The target, an HTH domain-containing protein from Enterobacteriaceae: MFERQTRGSRMISIIIELYQSGSNTIDTLEEKFNVGTRTIYRDLEQLEPMVIRTSKGTYGLTTHVYRVLSRFIPNNTPD

The starting design, an 86-residue minibinder: MEEEEEKEELIELIDLFMRFFRAVMKRYKVKKENSKAVMRMMRSMKEKARKGLITKEELIEELKEAFDVLLDIIDEAKEEEEEEEQ

Predicted structure:
Amino acid sequence: MFERQTRGSRMISIIIELYQSGSNTIDTLEEKFNVGTRTIYRDLEQLEPMVIRTSKGTYGLTTHVYRVLSRFIPNNTPD
Amino acid sequence: MEEEEEKEELIELIDLFMRFFRAVMKRYKVKKENSKAVMRMMRSMKEKARKGLITKEELIEELKEAFDVLLDIIDEAKEEEEEEEQ
């Protein structure tokens, strides 16, 4: 689905991607959103405190954010 | 799905983003006028949700727009800080 891509649209899309995948690496986010490493790190920094680093190079949502999104988007089955 | 539960889901999401936007704007020391403008956008979304006047899809689109405004405000604050240091 190709809609108008804005910075805000990318921020929301990253949150949804992390919700759907459970957690994600920098490399995967770079590929998915077709942006460079510095851009992804900047995006993730700007998404604090909703997005946290779970291990080196791996990011996910806080438990509270995940719970709120799971009520809003109930189809999340990250298998 | 019950109408009241749908409103609660929307309101929870909006409250989550309001807390997030406040934290980000404080971190980047955004001007008060800009902070008030963003929070007015968020409160407007919340009122629509309370009145059952906004769908999930519409809320997502409004959140994208609010995020665009927030990011512009952050960029402005960063540029002002850099100029003052020179």

The site is a mostly helical, hydrophobic patch that includes target I12, L47, M50, V68 and F72, flanked by R7 and R71. The binder meets it with helices 1 and 3. Every structure and binding effect here is computed, not measured.

## Mutant 1: F20->L

Binder F20, in helix 1, lies against target L47, E48, P49 and M50. Does F20->L gain or lose affinity?

Result: It loses a great deal of predicted affinity. No reliable bound arrangement emerges. Leucine may fail because it offers neither a broad ring nor a side-chain hydrogen bond.

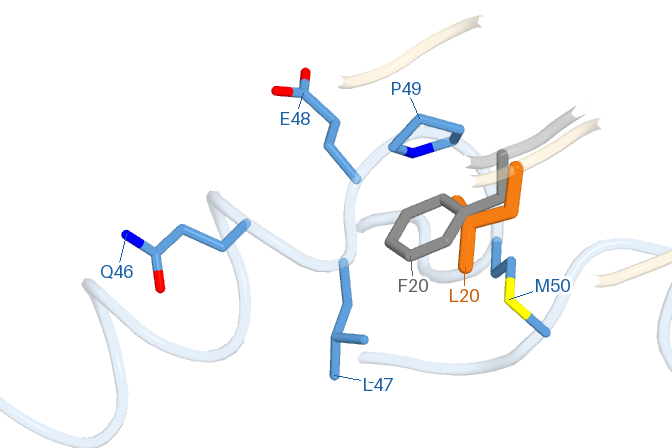
F20->L near target L47, P49 and M50, with the old side chain gray, the new one orange and target residues blue. These views use one predicted model apiece and draw its polar contacts as dashes; the text goes by what most predictions agree on, which may be fewer bonds.

## Mutant 2: F17->L

Binder F17, also in helix 1, touches target I12, I15 and M50. With F17->L, is binding tightened or loosened?

Result: Greatly loosened, by the look of the prediction. The complex is again uncertain. The smaller leucine probably underfills this hydrophobic patch.

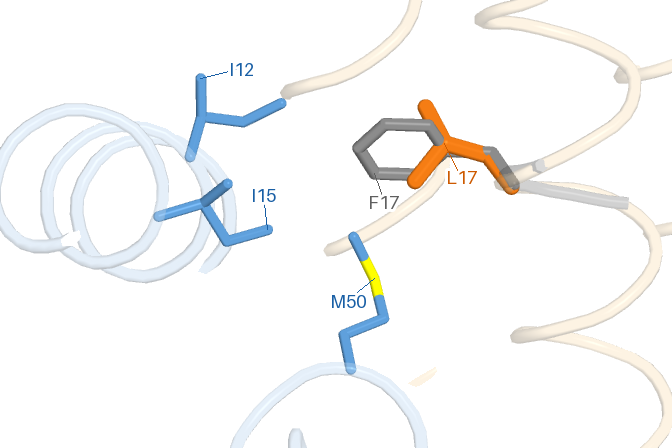
F17->L near target I12, I15 and M50.

## Mutant 3: L10->S

Binder L10, in helix 1, rests on target F72. Would L10->S disrupt binding?

Result: No, it enhances predicted binding and becomes the running best. Serine only grazes F72. A smaller side chain might let its neighbors settle, but the contacts don't explain the gain.

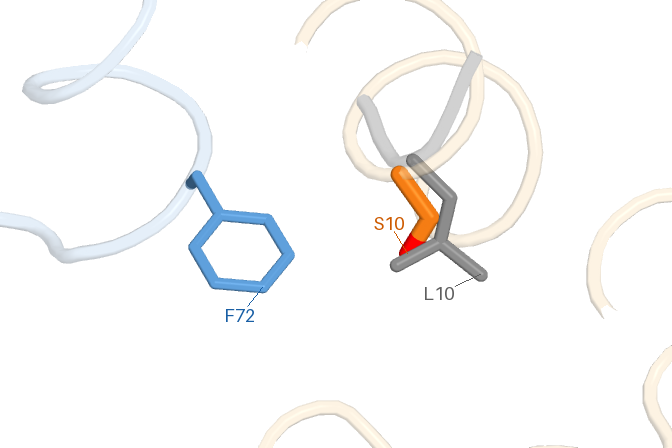
L10->S near target F72.

## Mutant 4: F20->N

Binder F20 still covers target L47 through M50. Does F20->N gain or lose affinity?

Result: Neither; predicted affinity is about unchanged, and the running best stays. Asparagine touches P49 and M50 and hydrogen-bonds to the M50 backbone, which may offset the missing ring.

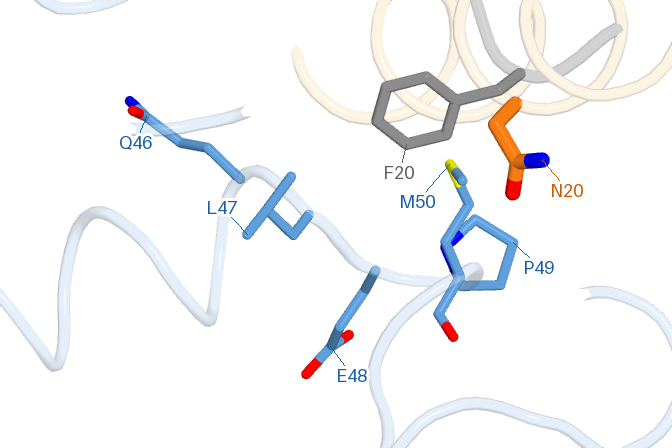
F20->N near target L47, P49 and M50.

## Mutant 5: V24->S and F67->Y

Binder V24, in helix 1, brushes target Q46 and E48. F67, in helix 3, sits against target G8, M11, I12 and L47. With V24->S and F67->Y, is binding tightened or loosened?

Result: Tightened, the model suggests, and both replacements join the running best. Tyrosine keeps the ring's partners, while serine only skims Q46. Binder L13, I60 and L71 now reach target L69, I16 and Q46, respectively. A snugger overall fit may be responsible, though neither replacement can be credited alone.

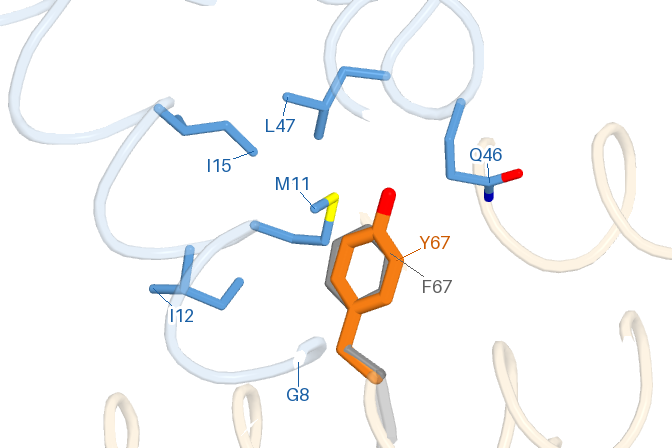
F67->Y near target G8, M11, I12 and L47.

## Mutant 6: F20->H and K64->E

Binder F20 now touches target L47, P49 and M50, while K64, in helix 3, touches target S9 and I12. Would F20->H with K64->E disrupt binding?

Result: No, predicted binding looks undisturbed, and neither is kept. Histidine contacts L47 and M50 and hydrogen-bonds to the target's Q46 backbone. Glutamate keeps lysine's partners, perhaps through its similar carbon stem.

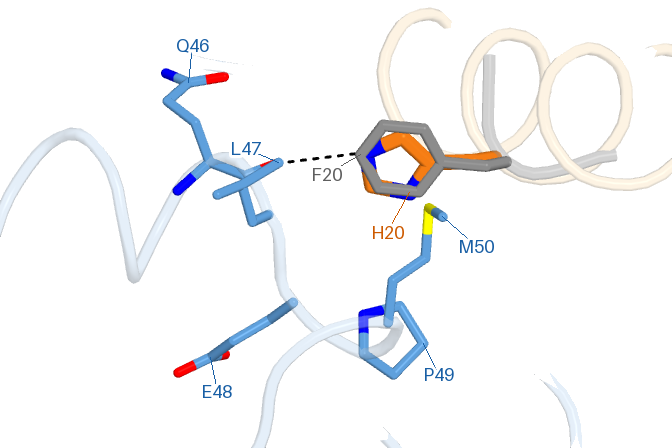
F20->H near target Q46, L47 and M50.

## Mutant 7: E2->I, F20->H and E83->A

Binder E2, in a loop, and E83, in helix 3, have no lasting target contact. F20 touches target L47, P49 and M50. Does combining E2->I, F20->H and E83->A gain or lose affinity?

Result: It gains predicted affinity, and all three enter the running best. Histidine again pairs ring contact with a hydrogen bond to the Q46 backbone, while the other two stay clear of the target. Mutant 6 had the same histidine contacts, so these alone don't explain the gain.

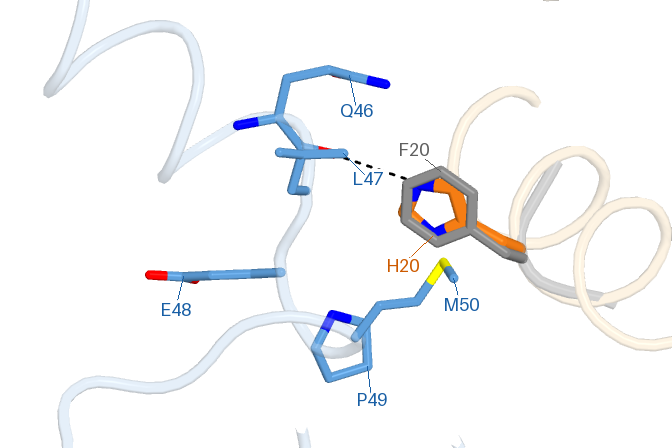
F20->H near target Q46, L47 and M50.

## Mutant 8: E8->L and K56->F

Binder E8, in helix 1, forms a salt bridge with target R71. K56, in helix 3, touches target F72 and hydrogen-bonds to its backbone. With E8->L and K56->F, is binding tightened or loosened?

Result: Sharply loosened in the model, so both are dropped. Phenylalanine touches target F72 and I73, but the salt bridge and hydrogen bond vanish, and binder L59 and I60 lose F72. Any of these losses could contribute.

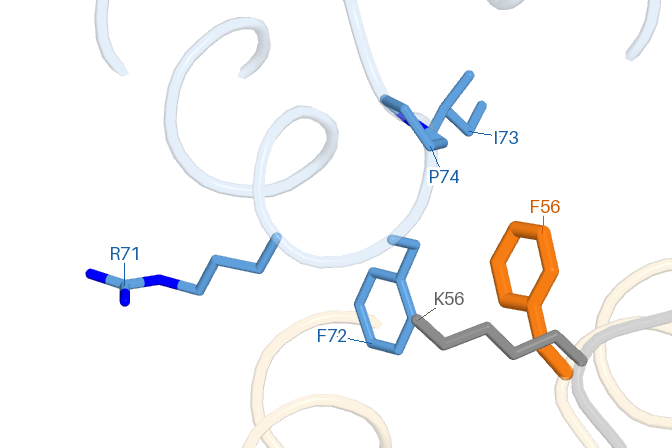
K56->F near target F72 and I73.

## Mutant 9: S10->V and K64->T

Binder S10 grazes target F72, and K64 lies along target S9 and I12. Would S10->V with K64->T disrupt binding?

Result: Yes, predicted binding is severely disrupted, and the running best stands. Valine contacts F72, but threonine and neighboring binder L63 both lose I12. Both new residues are beta-branched, which may also strain their helices.

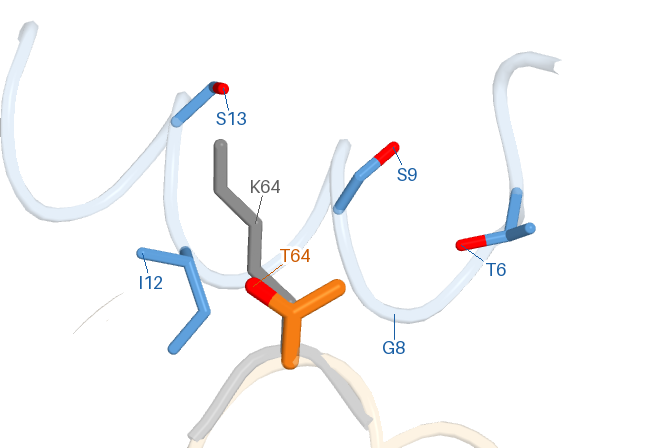
K64->T near target S9 and I12.

## Mutant 10: L16->Y, R27->Y and K64->R

In helix 1, binder L16 touches target M50, V65 and V68, while R27 now only brushes target E45 and E48. K64 touches target S9 and I12. Does combining L16->Y, R27->Y and K64->R gain or lose affinity?

Result: It loses predicted affinity and is set aside. Y16 trades V68 for target H64, Y27 makes no lasting contact, and R64 adds hydrogen bonds to target S9 and S13. Poorer hydrophobic fit may outweigh those bonds, though the cause isn't isolated.

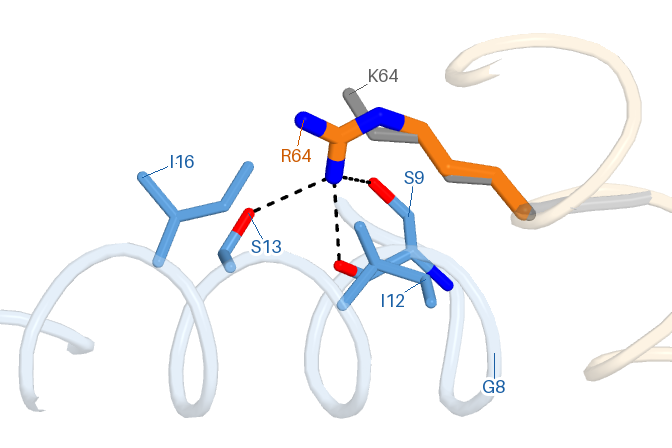
K64->R near target S9, I12 and S13.

## Mutant 11: Y28->E

Binder Y28, in helix 1, just reaches target Q46. With Y28->E, is binding tightened or loosened?

Result: Seemingly neither, in the model, and Y28 stays. Glutamate loses that faint contact, which probably contributes little.

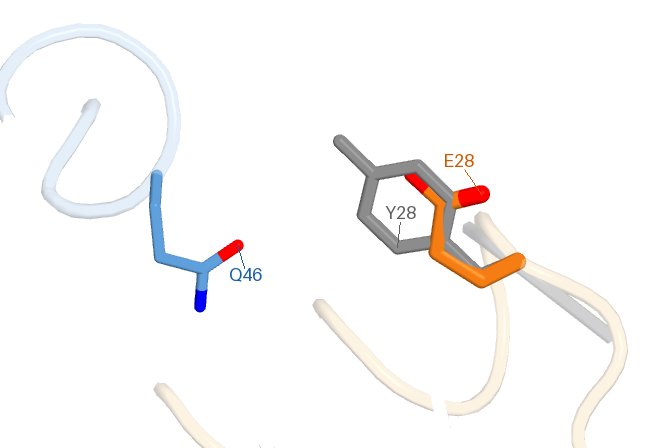
Y28->E near target Q46.

## Mutant 12: E8->K, K64->E and E84->A

Binder E8 pairs with target R71, K64 touches target S9 and I12, and E84, in helix 3, has no stable target contact. Would E8->K, K64->E and E84->A disrupt binding?

Result: No, computed binding holds about level, and none is kept. E64 also reaches target G8, while A84 stays uninvolved. K8 gives up the salt bridge, which therefore looks dispensable and casts suspicion on K56->F in mutant 8.

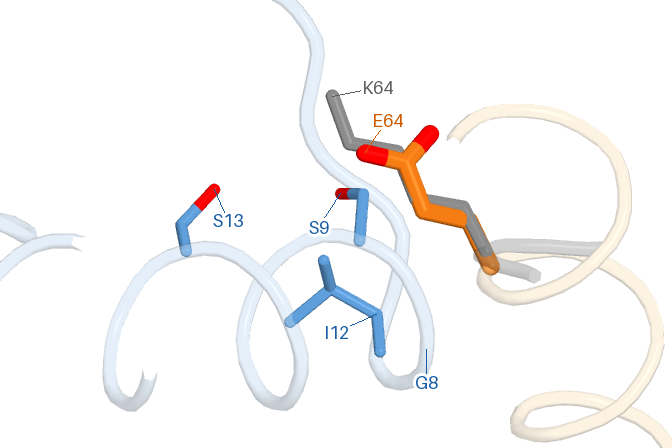
K64->E near target G8, S9 and I12.

## Mutant 13: E9->S

Binder E9, in helix 1, leans on target R71. Does E9->S gain or lose affinity?

Result: Neither; expected affinity is much the same, and E9 stays. Serine touches target R71 and F72, suggesting that this position needs no charge.

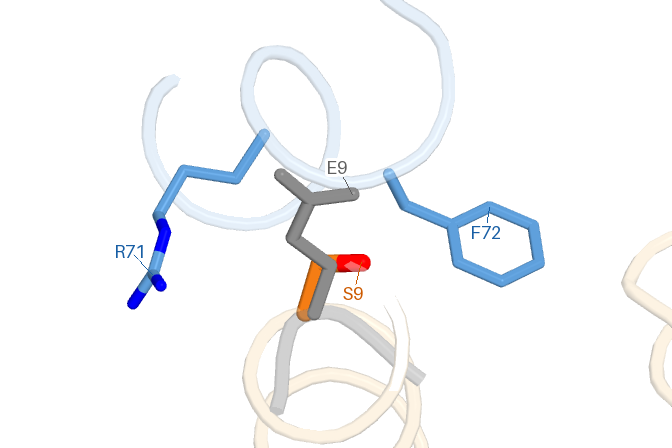
E9->S near target R71 and F72.

## Mutant 14: E9->A, S10->Q and Y67->W

Binder E9 touches target R71, S10 grazes target F72, and Y67 covers target G8, M11, I12, Q46 and L47. With E9->A, S10->Q and Y67->W, is binding tightened or loosened?

Result: Apparently neither, by prediction, so the running best holds. Alanine keeps R71 and glutamine contacts F72. Tryptophan trades Q46 for target I15, which binder F17 loses, so the larger ring may simply redistribute contact.

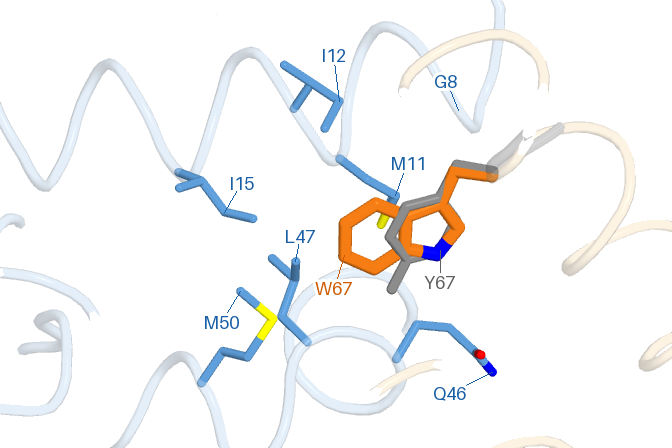
Y67->W near target M11, I12, I15 and L47.

## Mutant 15: K56->D and L71->F

Binder K56 hydrogen-bonds to the target's F72 backbone, and L71, in helix 3, touches target R7 and Q46. Would K56->D with L71->F disrupt binding?

Result: Yes, predicted binding is heavily disrupted, and both are discarded. Aspartate touches F72 without the hydrogen bond. Phenylalanine adds target M11, while binder Y67 loses target L47. The missing bond echoes mutant 8, but crowding by the new ring is also possible.

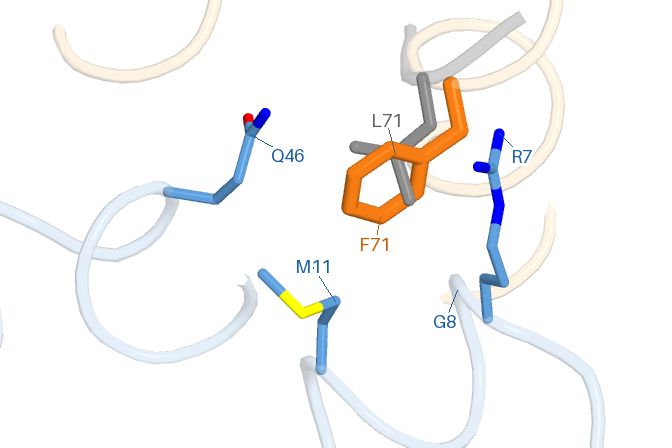
L71->F near target R7, M11 and Q46.

## Mutant 16: K64->E and I73->V

Binder K64 touches target S9 and I12, while binder I73, in helix 3, has no persistent target contact. Does K64->E with I73->V gain or lose affinity?

Result: Neither; modelled affinity stays about level, and neither is kept. Glutamate retains lysine's partners and valine remains off the interface, so charge at 64 again seems unimportant.

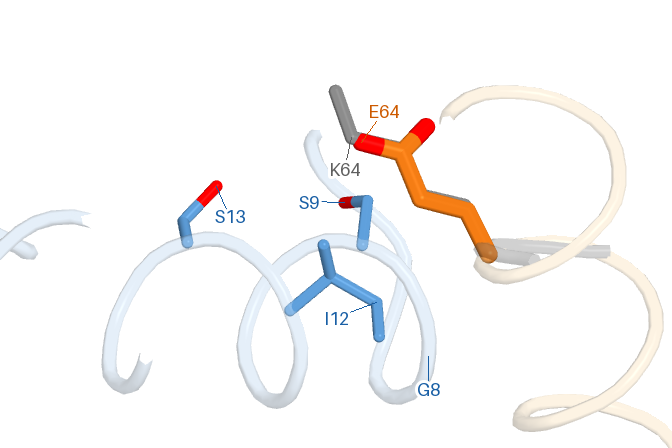
K64->E near target S9 and I12.

## What this target wants

The overall best is mutant 7, carrying E2->I, L10->S, F20->H, V24->S, F67->Y and E83->A. It has a confidently modelled interface and is predicted to bind far better than the start.

Its sequence: MIEEEEKEESIELIDLFMRHFRASMKRYKVKKENSKAVMRMMRSMKEKARKGLITKEELIEELKEAYDVLLDIIDEAKEEEEAEEQ

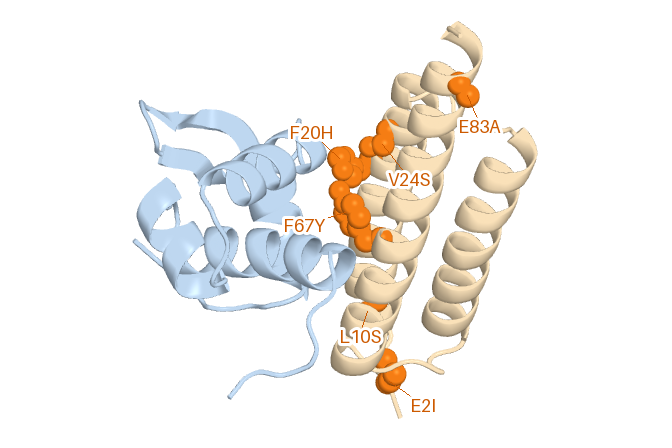
The final complex, with the target pale blue, the binder pale orange and side chains changed from the start as orange spheres.

The predictions favor a hydrophobic center, with binder F17 against target I12, I15 and M50, an aromatic at 67 over target M11 and L47, and leucines at 13 and 16 against target V68. Binder position 20 accepts phenylalanine or a side chain that hydrogen-bonds to the target backbone, such as histidine or asparagine. Serine beats leucine at binder position 10.

Around that center, the predictions favor keeping binder K56 bonded to the target's F72 backbone, and a side chain at 64 that reaches target I12, with lysine and glutamate both serving. Binder E12 and D75 form salt bridges with target R71 and R7, though neither is tested. Binder positions 9 and 28 look tolerant.

The clearest things to avoid are leucine at binder positions 17 and 20. Replacing K56, introducing V10 or T64, and placing aromatics at 16, 27 or 71 also look risky, although each is seen only alongside other replacements.